The starting design was a nanobody modelled against an S-protein homolog from Lamiales, where it sat on a surface made mostly of strands. Every structure and effect described here came from a computed prediction of the interface, and none was measured.

Target sequence: MKSHPIIETSLLLILLNGFITTPFVYSLTLFDCKIFLVNTSTKQTLSAHCQSTGEDVGKFTIAPKGSASFLSHVLVKRKTVASCSMTLGNLHGDFNVFDWDRDKGRCADNICMWQISEDGLSLLINNEQYVLQFRWP

Starting nanobody: EVQLVESGGGLVKPGGSLRLSCAASGFTFSDYVMFWFRQAPGKEREFVSAIFVSDDALYADSVKGRFTISRDNAKNSLYLQMNSLRAEDTAVYYCVTTPSLDPDSRLYWGQGTLVTVSS

Predicted structure:
């Protein structure tokens, strides 16, 4: 499910206000994507340290069956990538949990929901099913 | 067999409130994330809210501050308290889950309950 009425409305507003300032245009978000990290391990704590567009968005300690979330802002002139360094028990890896070019057609409703377990990282695709995207290295 | 049965829909005026319920069976309710989705006439299904096993909640921006998701694991029941209802909230509301931890798993949908917000 992929609809961007905010993008269309924002572009119209820019056109109607041709004199309106550069700061409004530069601050315009195409959309915000919420990145959810759900630990579906029944035994192991998930640790994640994440960055979005080069900015540290925090460290998360997620108990078995727990979750955490953060926002990734998709801006007009920047490709947006959010990455996390993760540890689940003895498993370690670095993963792009959001990539605008990869995910703009599959994270429905501006939500990228990840289930993370010993099997790897699965993404909810188009509100239909989880599909494994990454295995642990 | 997984069953999800919604109830509590109806006709309400703008600014009013409704509480939706979903009775779940056929899986260990407390082990899985639960969702509300909705579908307005002529539109695609859209996410409304989720409640995780940790009881953390997620809301669509269009409903944040007006809707509250909750669950009662003892009753295998999911709820959506909808306040300050607007005409654009008119939709069939679905209780949804994926009662599997397999990395490739699909969503299961209830039959839906109709909410109509009209003057």
């Amino acid at each position: 499910m992929k609809s961007h009425p905010i993008i269309e409305t924002s572009l119209l507003l820019i056109l109607l206000n041709g004199f309106i300032t550069t700061p409004f245009v530069y601050s315009l978000t195409l959309f915000d994507c919420k990145i959810f990290l759900v630990n579906t391990s029944t035994k192991q704590t998930l640790s994640a340290h994440c960055q979005s567009t080069g900015e540290d968005v925090g460290k998360f300690t997620i108990a078995p069956k727990g979750s955490a979330s953060f926002l990734s802002h998709v801006l007009v002139k920047r490709k947006t990538v959010a990455s996390c360094s993760m540890t689940l028990g003895n498993l370690h890896g670095d993963f792009n949990v959001f990539d605008w070019d990869r995910d703009k057609g599959r994270c429905a409703d501006n939500i990228c929901m990840w289930q993370i377990s010993e099997d790897g990282l699965s993404l909810l695709i188009n509100n239909e099913q989880y599909v494994l995207q990454f295995r642990w290295p | 067999e997984v069953q999800l049965v919604e109830s509590g829909g109806g006709l309400v005026k703008p600014g009013g409130s409704l509480r939706l319920s979903c009775a779940a069976s056929g899986f260990t309710f407390s082990d899985y994330v639960m969702f509300w989705f909705r579908q307005a006439p002529g539109k695609e299904r859209e996410f409304v809210s989720a409640i995780f096993v940790s009881d953390d909640a997620l809301y669509a921006d269009s409903v944040k501050g007006r809707f509250t998701i909750s669950r009662d694991n003892a009753k295998n029941s999911l709820y959506l308290q909808m306040n300050s209802l607007r005409a654009e909230d008119t939709a069939v509301y679905y209780c949804v889950t994926t009662p599997s931890l397999d990395p490739d798993s699909r969503l299961y949908w209830g039959q839906g309950t109709l909410v109509t917000v009209s003057s």

Numbering ran sequentially along each chain, with no antibody scheme. The binder's CDR3 lay along target residues Glu128 to Leu132, pairing backbone to backbone. In CDR2, Phe52 and Leu58 covered a patch around target Phe36, while CDR1 reached target Lys65 and Met113. Framework Phe37 met target Asn127, and framework Phe47 met target Asp109 and Ile111.

The first step changed binder Leu107 to Glu. This CDR3 leucine rested against target Leu124 and Glu128 and shared a backbone hydrogen bond with the latter. The variant was predicted to perform far below the start. It could not be placed reliably on the target, probably because an acid was ill suited to lie between a leucine and another acid.

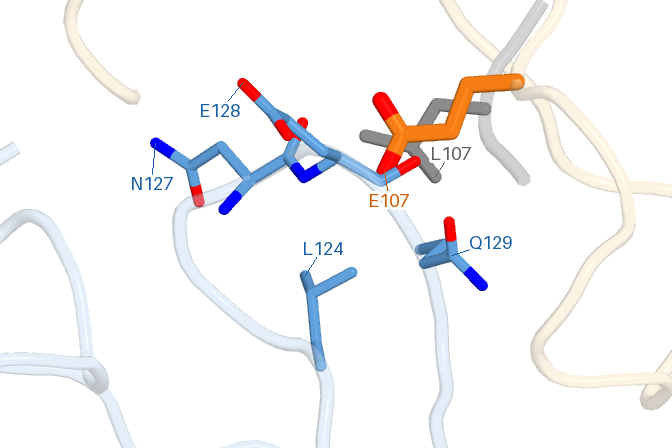
Leu107 to Glu laid onto the earlier pose, with the old side chain gray, the new one orange, and target Leu124, Asn127, Glu128 and Gln129 blue. Only one of the repeated predictions is pictured each time, with dashes for its possible hydrogen bonds; the discussion ignores those that don't recur across predictions.

Ser105 to Leu altered a CDR3 residue whose backbone paired with that of target Tyr130. With this mutation, binding was expected to weaken sharply. No dependable pose emerged, and leucine's shape may have fitted poorly beside the paired strand.

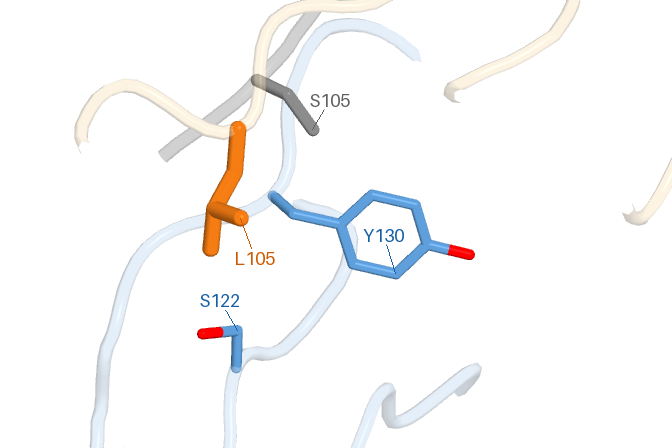
Ser105 to Leu, with target Ser122 and Tyr130.

In CDR2, Val53 to Glu replaced a side chain that leaned on target Lys65. Predicted affinity went far down. Although a salt bridge might have seemed possible, the binder's position became uncertain, suggesting that nonpolar contact with the lysine's stem mattered more.

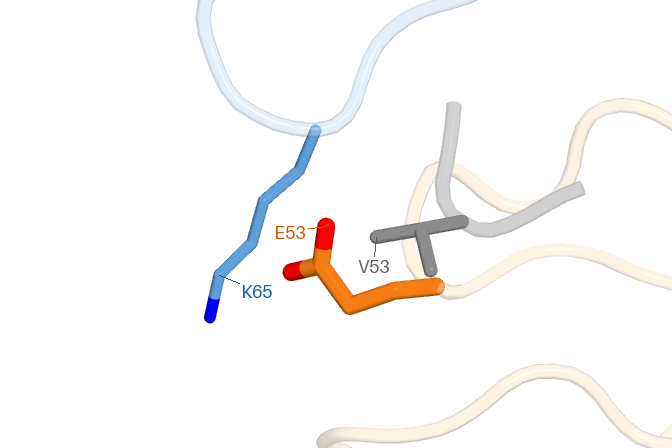
Val53 to Glu, with target Lys65.

Leu107 to Asp put a shorter acid where leucine had met target Leu124 and Glu128. The model suggested that this badly hindered recognition. It gave no trustworthy arrangement, and lost hydrophobic contact and charge repulsion were again plausible causes.

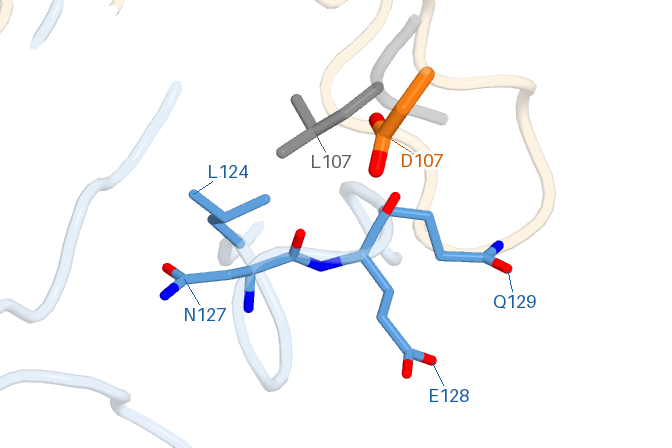
Leu107 to Asp laid onto the earlier pose, with target Leu124, Asn127, Glu128 and Gln129.

Asp31 to Glu lengthened the CDR1 residue that formed a salt bridge with target Lys65. This left modelled binding about as it was, and the start remained the working design. The glutamate only grazed the lysine, so the bridge apparently contributed little.

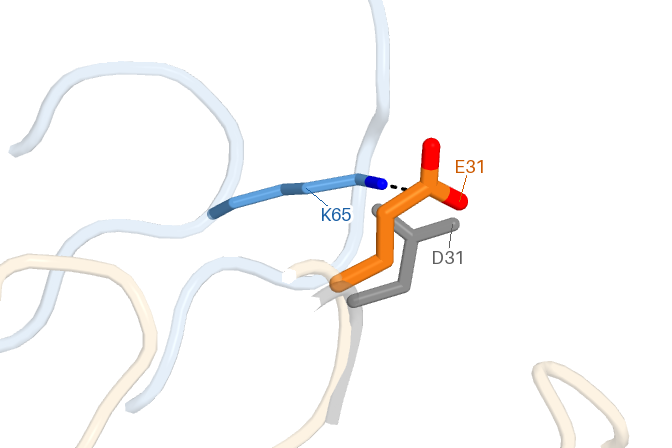
Asp31 to Glu, with target Lys65.

Thr98 to Gln changed a CDR3 residue lying against target Tyr130. The variant showed a large loss in predicted affinity. Its contacts could not be read with confidence, but the longer polar side chain may have spoiled a close fit to the ring.

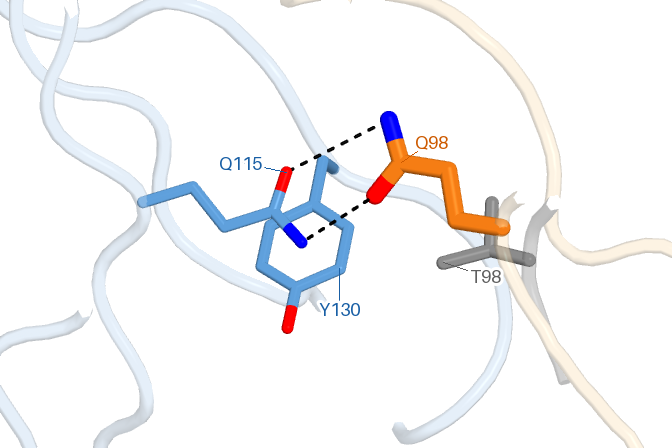
Thr98 to Gln, with target Gln115 and Tyr130.

Asp104 to Asn neutralized a CDR3 side chain that hydrogen bonded to the backbone of target Leu132. The variant was predicted to outperform the start by a wide margin and became the working design. Asparagine kept the bond. Its amide, which can both donate and accept, perhaps suited the backbone better and cost less to remove from water than a charged group.

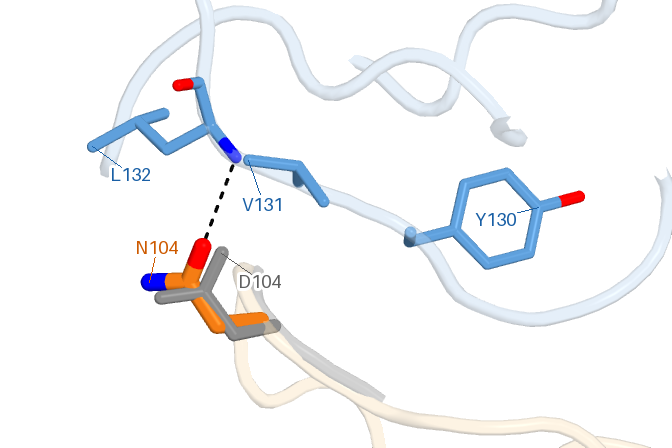
Asp104 to Asn, with target Tyr130, Val131 and Leu132.

On that background, Thr98 to Asp revisited the contact with target Tyr130. Binding was expected to become much weaker. The complex had no settled geometry. Taken with the glutamine result, this hinted that threonine's compact branch and methyl group suited the aromatic neighbor.

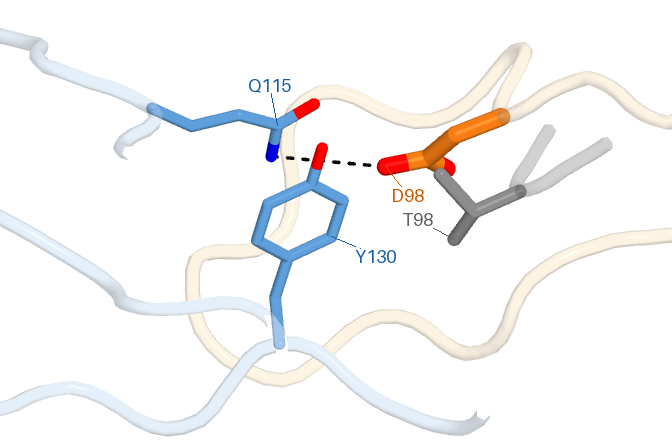
Thr98 to Asp, with target Gln115 and Tyr130.

Ser54 to Trp enlarged a CDR2 residue that only brushed target Lys65, Gly66 and Ser67. Computed affinity stayed roughly flat, and the mutation was not kept. Tryptophan hydrogen bonded to the backbone of target Pro64, while binder Pro103 lost a backbone bond to target Leu132. The changes may have offset each other, or both may have been minor.

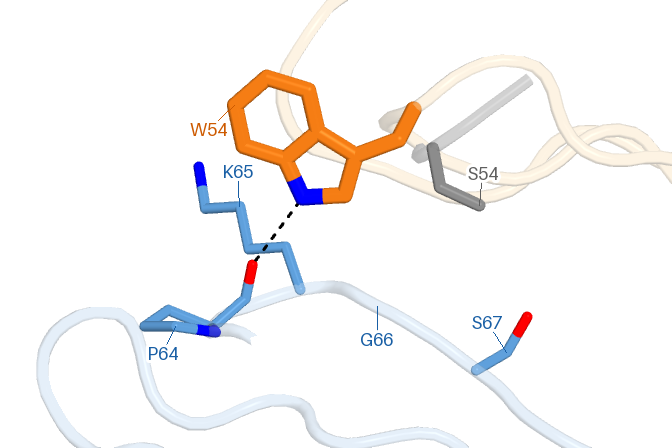
Ser54 to Trp, with target Pro64, Lys65, Gly66 and Ser67.

Pro103 to Ile replaced a CDR3 residue that touched target Asp119 and Leu132 and used its backbone to bond to target Ser122 and Leu132. The model indicated much poorer recognition. Isoleucine retained everything except the bond to target Leu132. That bond had vanished without a net penalty in the previous step, so the contacts did not readily explain the drop. Proline's restraint on the loop may have been what mattered.

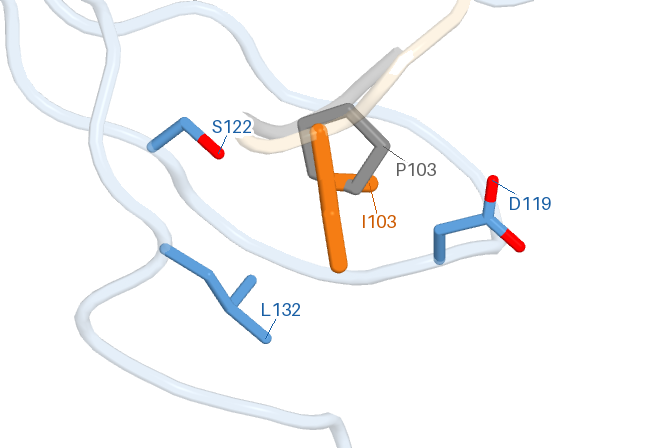
Pro103 to Ile, with target Asp119, Ser122 and Leu132.

Asn104 to Arg exchanged the amide bonded to the backbone of target Leu132 for a long, positive side chain. Its effect was to weaken predicted binding greatly. No reliable placement was found, consistent with a site that preferred a small, neutral partner.

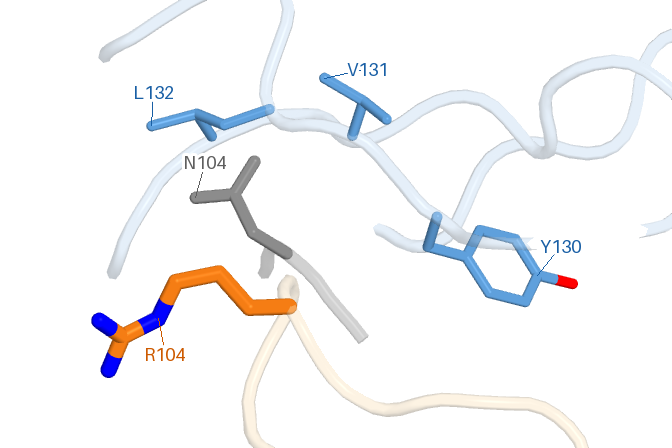
Asn104 to Arg, with target Tyr130, Val131 and Leu132.

Ser105 to Met returned to the residue paired with target Tyr130. The variant showed essentially no change in computed affinity, and serine stayed. The pairing survived, binder Asn104 gained a backbone hydrogen bond to target Gln129, and binder Leu107 reached target Tyr130, all without evident benefit. Flexible methionine may have fitted where leucine had not, though leucine was tried before Asn104 was present.

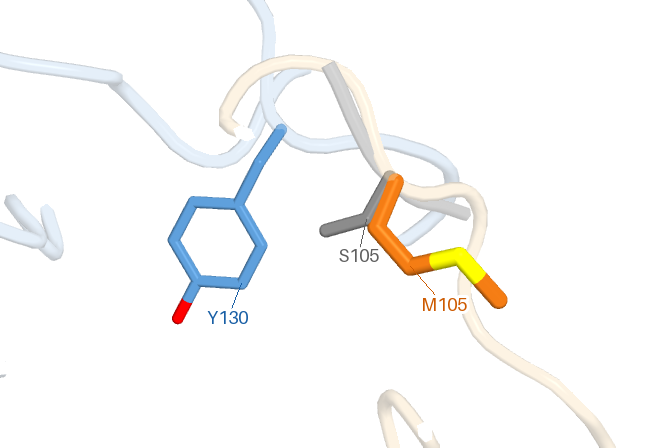
Ser105 to Met, with target Tyr130.

Ser105 to Asn placed an amide at the same backbone pairing with target Tyr130. It was predicted to underperform the working design. Asparagine held the bond and added contact with the tyrosine, so the contacts alone did not account for the decline. Partly burying a polar group was one possible cost.

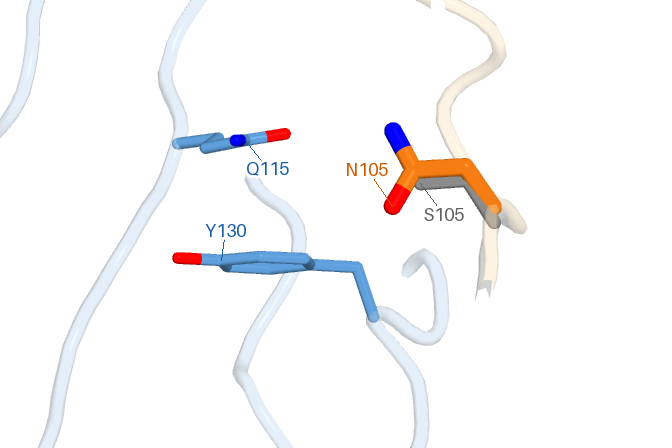
Ser105 to Asn, with target Gln115 and Tyr130.

Leu107 to Ser shrank a residue that now lay against target Leu124, Asn127 and Glu128, still paired with the glutamate's backbone. Its hold on the target was expected to weaken severely. The pose again became uncertain. Since serine carried no charge, loss of leucine's hydrophobic bulk was the simplest reading of all three replacements.

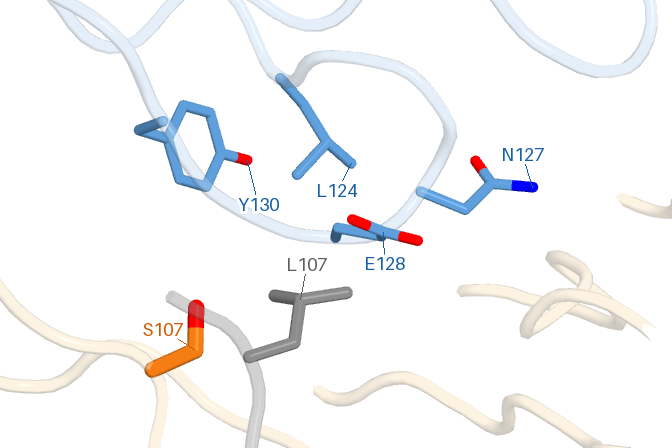
Leu107 to Ser, with target Leu124, Asn127, Glu128 and Tyr130.

Asp55 to Gly removed a CDR2 side chain that had no lasting contact with the target. Predicted affinity went up, and the mutation joined Asn104 in the working design. Glycine made no consistent contact either, so any benefit was presumably indirect, perhaps through an easier turn or one less negative charge.

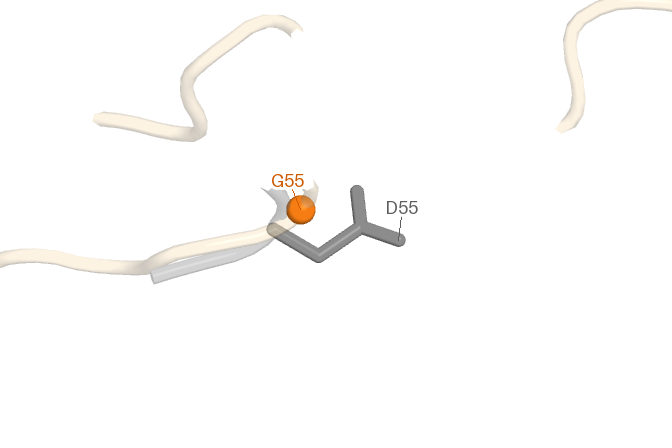
Asp55 to Gly, with no target residue near enough to be drawn.

Ser105 to Val put a small branched side chain on the backbone paired with target Tyr130. The model suggested enhanced recognition, and the mutation was carried forward. Valine preserved the pairing and settled against the tyrosine, which binder Leu107 now also touched. Methionine and asparagine had each produced one of these contacts without a gain, so valine's advantage probably lay in being at once compact, nonpolar and inclined to form strands.

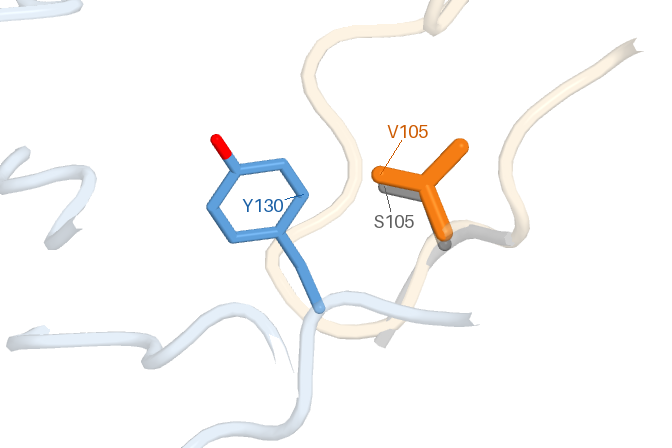
Ser105 to Val, with target Tyr130.

Phe52 to Trp enlarged the CDR2 ring seated on target Phe36, Val38 and Met113. The variant showed a large loss in modelled affinity and was dropped. It had no well-defined binding position, possibly because the indole was too big for this hydrophobic patch.

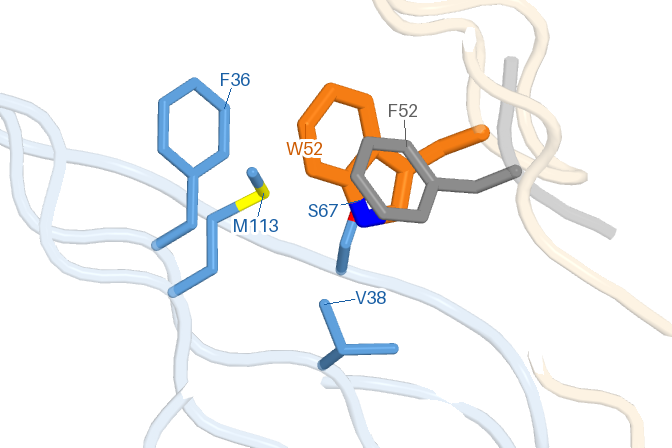
Phe52 to Trp, with target Phe36, Val38, Ser67 and Met113.

The best design of the series combined Asp55 to Gly, Asp104 to Asn and Ser105 to Val. It ranked far above the start, and its interface was predicted with confidence.

Final nanobody: EVQLVESGGGLVKPGGSLRLSCAASGFTFSDYVMFWFRQAPGKEREFVSAIFVSGDALYADSVKGRFTISRDNAKNSLYLQMNSLRAEDTAVYYCVTTPSLDPNVRLYWGQGTLVTVSS

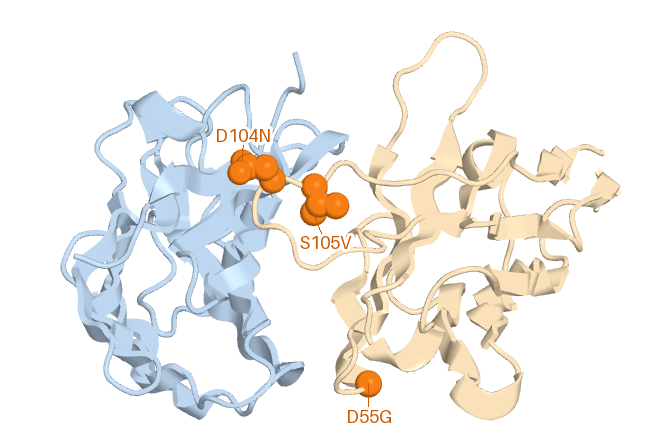
The whole final complex, with the target pale blue, the binder pale orange, and side chains that differ from the start as orange spheres.

Overall, the predictions favored a binder whose CDR3 ran along target Glu128 to Leu132. Within that loop they preferred compact Thr98 and Val105 against target Tyr130, rigid Pro103, neutral Asn104 at the target backbone, and hydrophobic Leu107 against target Leu124. In CDR2 they favored Phe52 on the hydrophobic patch, nonpolar Val53 beside target Lys65, and glycine over aspartate at 55. Binder positions 31 and 54 each tolerated the one change tried. The predictions argued against acids at binder positions 53, 98 and 107, aspartate or arginine at 104, glutamine at 98, serine at 107, isoleucine at 103, leucine or asparagine at 105, and a larger ring at 52.